# Substitutions in a minibinder against a Natrinema dehydrogenase

The target is a dehydrogenase from Natrinema, or possibly one domain of it.

Target sequence: MTIIARFEVIPVHDGSLSEDIAQAIDALDEFDISYKMTATDTVIEANDVDEVFEAIQAAHNAVEADRIITSVEVDDQGSDQHAEDRVKSVASVLGRDPEKNM

Starting minibinder: MEKEVLFYVEFSNGPVIIFVKDEEEINKAADLAFKLAEKHFAERKEEGFNSTANIEMISLGDGKLLISVTFEDEKKQ

In silico complex, binder last:
Amino acid sequence: MTIIARFEVIPVHDGSLSEDIAQAIDALDEFDISYKMTATDTVIEANDVDEVFEAIQAAHNAVEADRIITSVEVDDQGSDQHAEDRVKSVASVLGRDPEKNM
Amino acid sequence: MEKEVLFYVEFSNGPVIIFVKDEEEINKAADLAFKLAEKHFAERKEEGFNSTANIEMISLGDGKLLISVTFEDEKKQ
């Protein structure tokens, strides 16, 4: 069964957040998951919901800040469909890639 | 510390403040918060909901750690 999740770790401090976010993403590599960072969040694909939460916890703990907000949304529709297959399924219905380059 | 974090299972009522001595205890608190979120997700999924968990951890100084775990559950259409 394929679990698709979306998460974001938001450290609150002055200065650049890029180093903190990089530490959070780097922490994901120890887990049996696939992930891709977007401009707004990180998408995870895994076969076990426990692994998803353990990975996101590791990402959260990798950030050193006085205030951290971590958001997790899990989409567990009970299928073996990968995240990319969901996009391909929509593209098939649409008759084109679901994107627009300006 | 586990017992204090477990009160968050019913935390629609707000955050808790705990005392933590070191980073190991902070990480253990985070572990419990994320495990509570996982349990909530599993329970609500069986009831046909999608859930979003928001976990906020704030160091207040003097060994105090504020933990807030909230959920937004949406019935699947």
């Amino acid at each position: 069964m394929t679990i698709i999740a979306r998460f974001e770790v938001i450290p609150v401090h002055d200065g650049s957040l890029s180093e903190d976010i990089a530490q959070a993403i780097d922490a994901l590599d120890e887990f049996d998951i696939s992930y891709k960072m977007t401009a707004t969040d990180t998408v995870i694909e895994a076969n076990d919901v426990d692994e998803v939460f353990e990975a996101i916890q590791a990402a959260h703990n990798a950030v050193e800040a006085d205030r951290i907000i971590t958001s997790v949304e899990v989409d567990d529709q009970g299928s073996d469909q990968h995240a990319e297959d969901r996009v391909k399924s929509v593209a098939s219905v649409l008759g084109r890639d679901p994107e627009k380059n300006m | 510390m586990e017992k204090e974090v477990l009160f968050y299972v019913e935390f629609s009522n707000g955050p808790v403040i705990i005392f933590v001595k070191d980073e190991e205890e902070i990480n253990k608190a985070a572990d419990l918060a994320f495990k509570l979120a996982e349990k909530h997700f599993a329970e609500r999924k069986e009831e046909g909901f999608n859930s979003t968990a928001n976990i906020e951890m704030i160091s207040l100084g003097d060994g105090k750690l504020l933990i807030s775990v909230t959920f937004e559950d949406e019935k699947k259409q």

Nothing here is measured in a laboratory; every structure and outcome is a computer prediction.

## Round 1: A37Y

A37, in the binder's first helix, rests against target F53. The substitution is predicted to be strongly destabilizing for binding, so the starting design remains the parent sequence, the best so far. No reliable binding mode emerges, probably because tyrosine overfills a space suited to a methyl group.

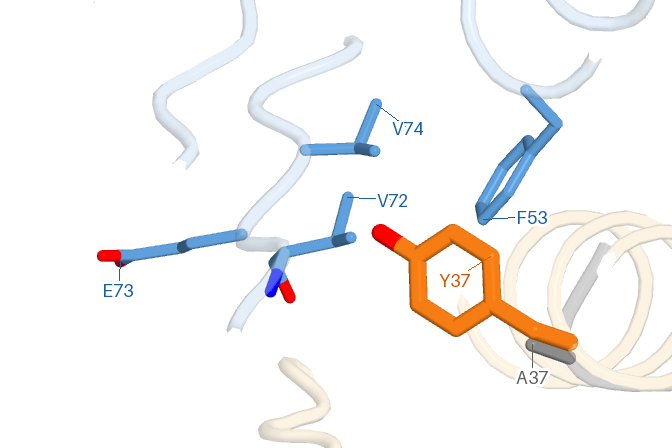
A37Y laid onto the parent's pose near target F53 and V72 to V74, with the old side chain gray, the new orange and target residues blue. Each close-up shows one of several predicted models, with close polar atoms joined by dashes; the text follows the consensus of the predictions, so the two can differ.

## Round 2: K45H/S59D

Binder K45, in the first helix, forms a salt bridge with target D76, while S59, in the third strand, bonds backbone to backbone with target D66. The variant shows poorer predicted binding and is dropped. Its placement is uncertain, but losing a positive charge and adding a negative one may both suit this acidic target badly.

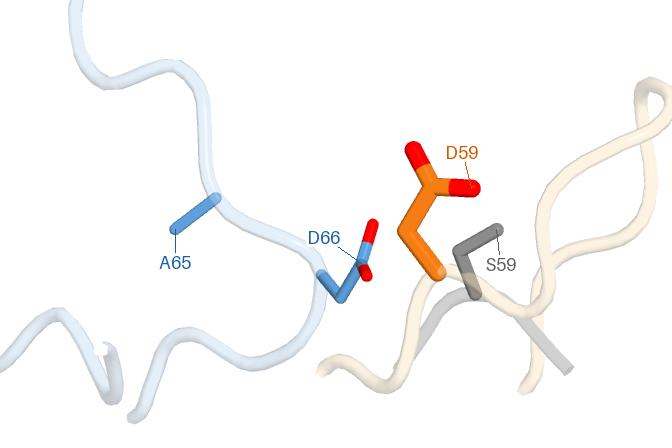
S59D laid onto the parent's pose beside target A65 and D66.

## Round 3: E38Q/S59A

The binder's helical E38 touches target F53 and D50, sharing the latter's negative charge; S59 pairs with target D66. Against the parent sequence, the variant wins on predicted affinity and replaces it.

Binder Q38 hydrogen-bonds to target D50 and still touches F53, plausibly relieving repulsion, although neither substitution is tested alone. The binder's strand also slips two residues along the target's: A59 now pairs with target I68, and A53 with target V74 instead of V72. The salt bridge from binder K45 disappears.

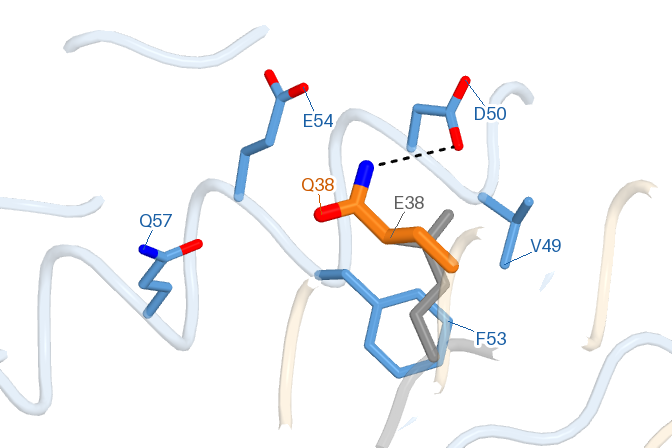
E38Q among target V49, D50, F53, E54 and Q57.

## Round 4: T52V/A53Y

On the binder's strand, T52 hydrogen-bonds to target D75, and A53 pairs with the backbone of target V74. With both substitutions in place, the binder is expected to hold far more loosely, and the parent stays. The complex is poorly defined. Valine lacks threonine's hydroxyl, and tyrosine may crowd the paired strands.

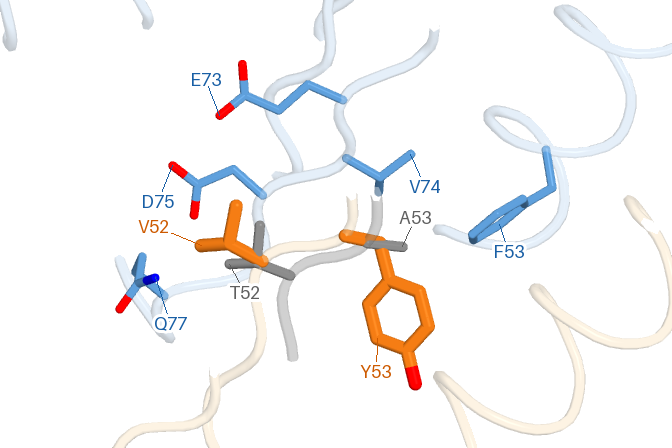
T52V/A53Y near target F53, E73, V74, D75 and Q77.

## Round 5: S51V/E56D

Binder S51 pairs with the backbone of target D76, and E56, further along the strand, touches and hydrogen-bonds to target S71. The change is computed to be strongly destabilizing and is discarded. Both hydrogen bonds survive, though the shorter aspartate no longer lies against target S71. That small difference hardly explains the loss.

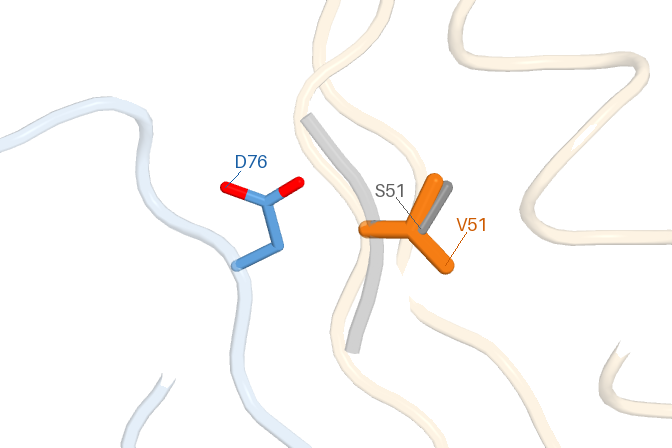
S51V beside target D76.

## Round 6: D31E/A37L

In the binder's helix, D31 hydrogen-bonds to target Q57 and N61, and A37 meets target F53. The variant shows much poorer predicted binding and is set aside. It has no dependable pose. Crowding at binder position 37 would fit round 1, though the longer glutamate may also contribute.

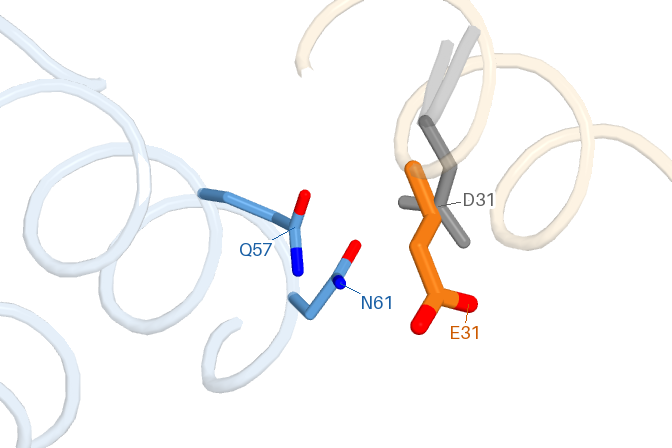
D31E near target Q57 and N61.

## Round 7: F34L/I58V

The binder's helical F34 lies against target I56, Q57, H60 and V72; I58, on the strand, touches target I69. The variant loses heavily to the parent on predicted affinity.

Leucine no longer reaches target H60, and valine makes no lasting contact. Binder I26 meets target R67, but M57 and A59 lose their backbone bonds across the interface. The smaller side chains apparently leave this end of the strand undersupported.

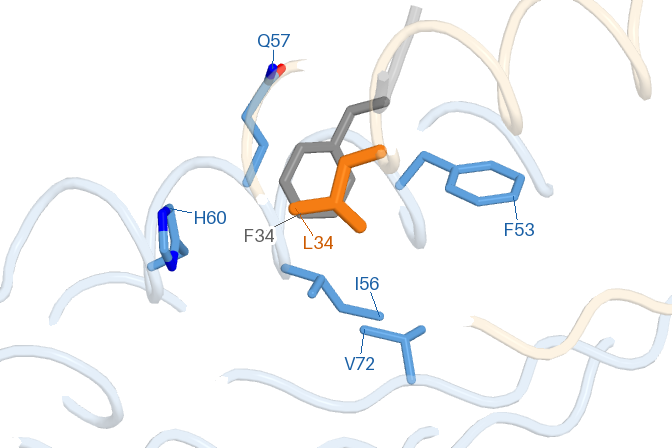
F34L among target F53, I56, Q57, H60 and V72.

## Round 8: Q38Y/A53R

Binder Q38 contacts target D50 and F53, while A53 pairs with target V74. Once both are replaced, modelled binding is far looser, so the parent is retained. No trustworthy arrangement appears. Either bulky newcomer could obstruct the fit around target F53.

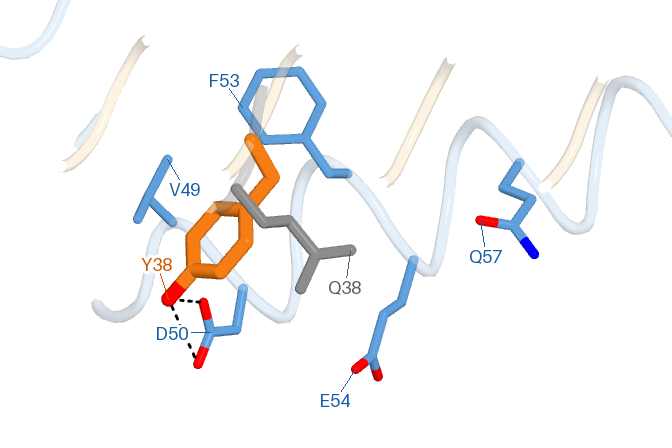
Q38Y among target V49, D50, F53, E54 and Q57.

## Round 9: I55V/A59V

Binder I55 meets target V72 through both backbone and side chain, and A59 pairs with target I68. The predicted verdict is strong destabilization, and neither substitution is kept.

The backbone bonds persist, and binder V59 and T52 gain contact with target I68 and E73, respectively. Binder V55, however, loses its side-chain contact with target V72, suggesting that one missing carbon leaves a costly gap.

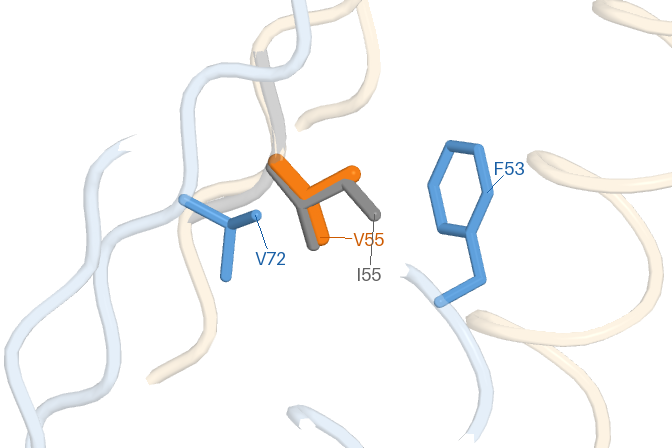
I55V near target F53 and V72.

## Round 10: A53Y/E56R

Binder A53 pairs with target V74, and E56 hydrogen-bonds to target S71. The variant shows much weaker predicted binding and is dropped. Its position on the target is unresolved. Every variant enlarging binder A53 has fared badly, which suggests limited room, but each carries a second substitution.

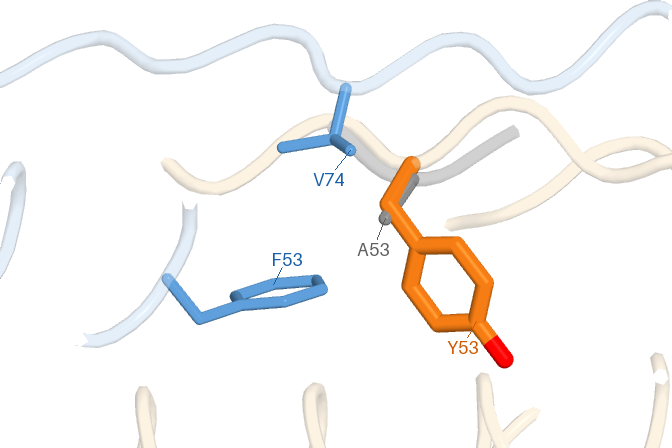
A53Y near target F53 and V74.

## Round 11: A30H/D31A

The binder's helical A30 grazes target H60, and D31 hydrogen-bonds to target Q57 and N61. Against the parent, which stays, the variant loses on predicted affinity.

Binder H30 touches and hydrogen-bonds to target H60, but A31 cannot make the aspartate's bonds. Binder M57 also loses its packing against target H60 and T70, and A59 its backbone pairing. The new contact seems to be outweighed by those surrendered.

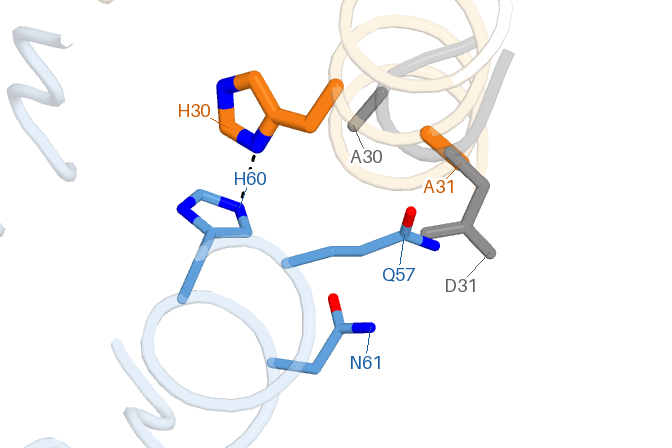
A30H/D31A near target Q57, H60 and N61.

## Round 12: M57I/A59Q

Binder M57 touches target H60 and T70 and pairs with the latter's backbone; A59 pairs with target I68. With these substitutions, the binder is predicted to hold more tightly, and the variant becomes the parent.

Binder I57 keeps the backbone bond and the contact with target H60. Q59 retains its pairing, lies against target I68 and hydrogen-bonds to the backbone of target A65 and D66. The long amide may fasten the strand's end while β-branched isoleucine favors strand geometry, but their contributions cannot be separated.

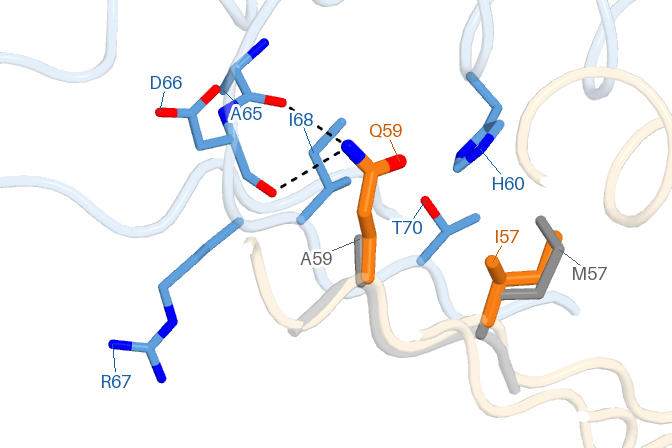
M57I/A59Q near target H60, A65 to I68, and T70.

## Round 13: A37V/I57V

Binder A37 touches target F53, while I57 touches target H60 and pairs with T70. The change is predicted to be strongly destabilizing and is rejected. No convincing complex forms. Even valine may be too large at binder position 37, or too short at 57.

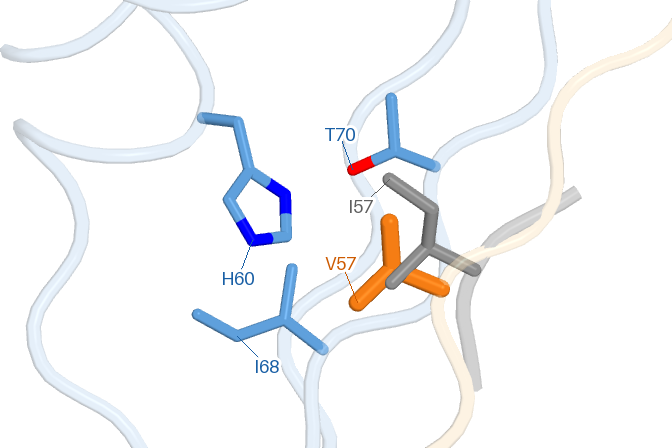
I57V near target H60, I68 and T70.

## Round 14: A30I

Binder A30 makes only glancing contact with target H60. The variant shows better predicted binding and becomes the parent sequence.

Isoleucine merely brushes target Q57, H60 and N61, but the surroundings shift. Binder F34 and A53 gain contact with target F53, and binder I57 with target T70. Binder F34 leaves target V72, and the hydrogen bonds from binder D31 to target N61 and binder Q38 to target D50 lapse. The benefit is probably indirect, through a better-seated helix.

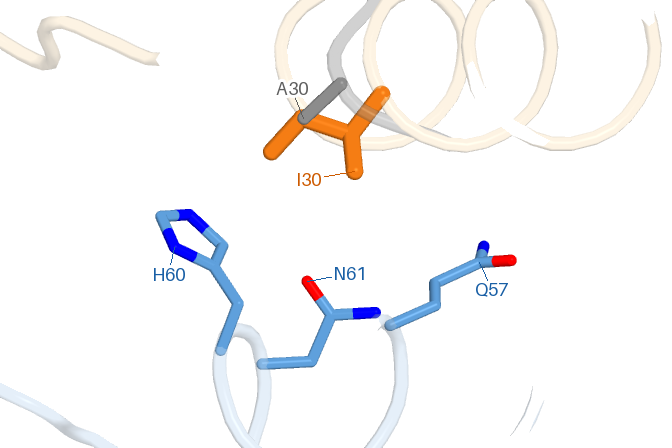
A30I near target Q57, H60 and N61.

## Round 15: I55M

Binder I55 lies against target F53 and V72, pairing with the latter's backbone. The variant roughly ties with the parent on predicted affinity and is not adopted.

Methionine preserves these contacts. Binder I58 gains contact with target I69, while A53 and I57 lose their packing against target F53 and T70, respectively. A nonpolar side chain with enough reach seems to suffice.

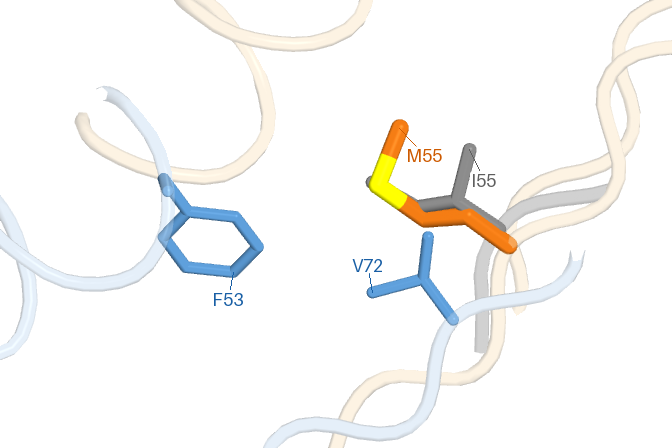
I55M near target F53 and V72.

## Round 16: A42K/K76R

Neither A42, in the binder's helix, nor K76, in its tail, touches the target consistently. With both replaced, the binder is expected to bind about as before, and the parent stands.

Binder K42 forms a salt bridge with target D50, R76 stays unengaged, and A53 loses contact with target F53. A peripheral salt bridge may gain little because water already solvates both charges well.

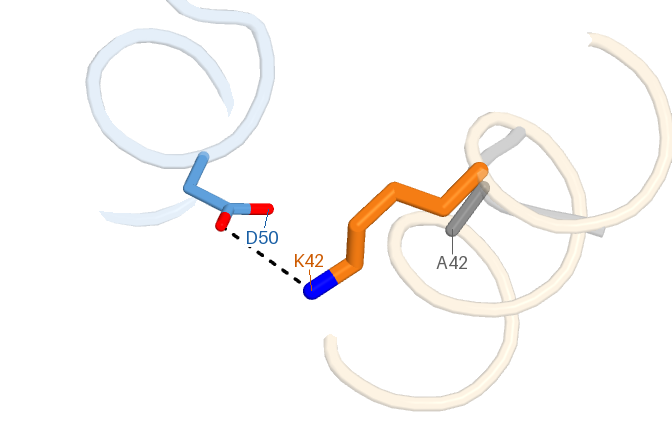
A42K beside target D50.

## Round 17: T52I

Binder T52 hydrogen-bonds to target D75. The substitution is computed to be roughly neutral and is not kept. Isoleucine instead rests against target D75 and Q77, apparently trading the bond for comparable packing. The hydroxyl thus looks dispensable, pointing toward A53Y as the likelier problem in round 4.

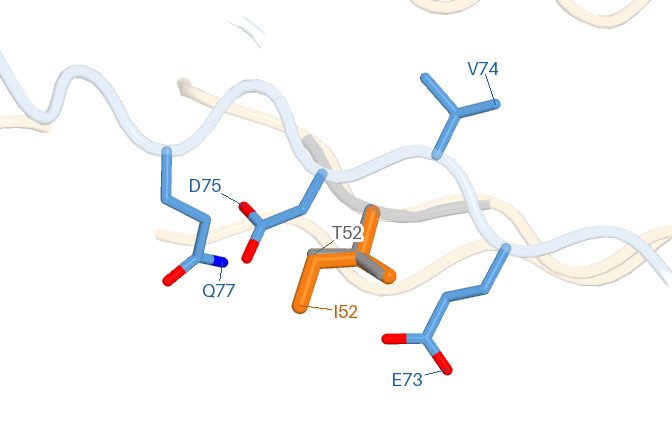
T52I near target E73, V74, D75 and Q77.

## The resulting design

The best design is the parent from round 14, carrying A30I/E38Q/M57I/S59Q relative to the start. Its predicted binding is far better, and its interface is modelled with confidence.

Final sequence: MEKEVLFYVEFSNGPVIIFVKDEEEINKAIDLAFKLAQKHFAERKEEGFNSTANIEIIQLGDGKLLISVTFEDEKKQ

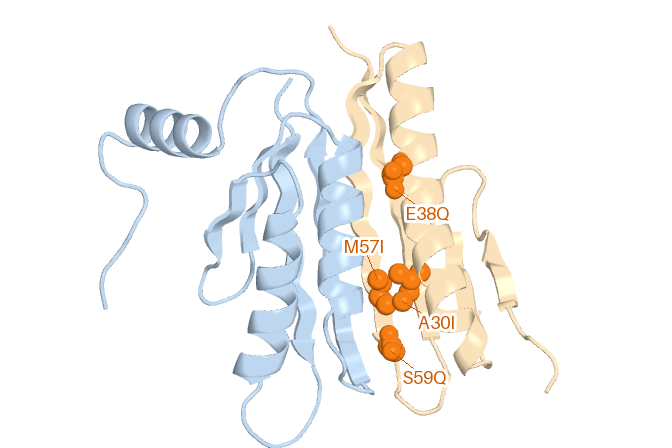
The final complex, with the target pale blue, the binder pale orange and side chains that differ from the start as orange spheres.

## What the target wants

The predictions favor a strand paired along the target's edge, with binder positions 51, 53, 55, 57, 59 and 61 bonding to the backbones of target D76, V74, V72, T70, I68 and D66. Beside it, a helix covers target F53 with binder F34, A37, Q38 and F41.

On that helix, they favor isoleucine at 30, aspartate at 31 to bond with target Q57, the large ring at 34, alanine at 37 and an uncharged amide at 38 beside target D50. On the strand, they favor alanine at 53, isoleucine or methionine at 55, and isoleucine at 57 together with glutamine at 59, which bonds to target H60 in the final model. Position 52 accepts threonine or isoleucine.

They disfavor bulk at binder positions 37 and 53, shorter side chains at 34, 55 and 57, and acidic residues near target D50 or D66, while an added salt bridge at the rim offers no clear gain. Of these cautions, only bulk at 37 is tested alone; the rest are inferred from paired substitutions.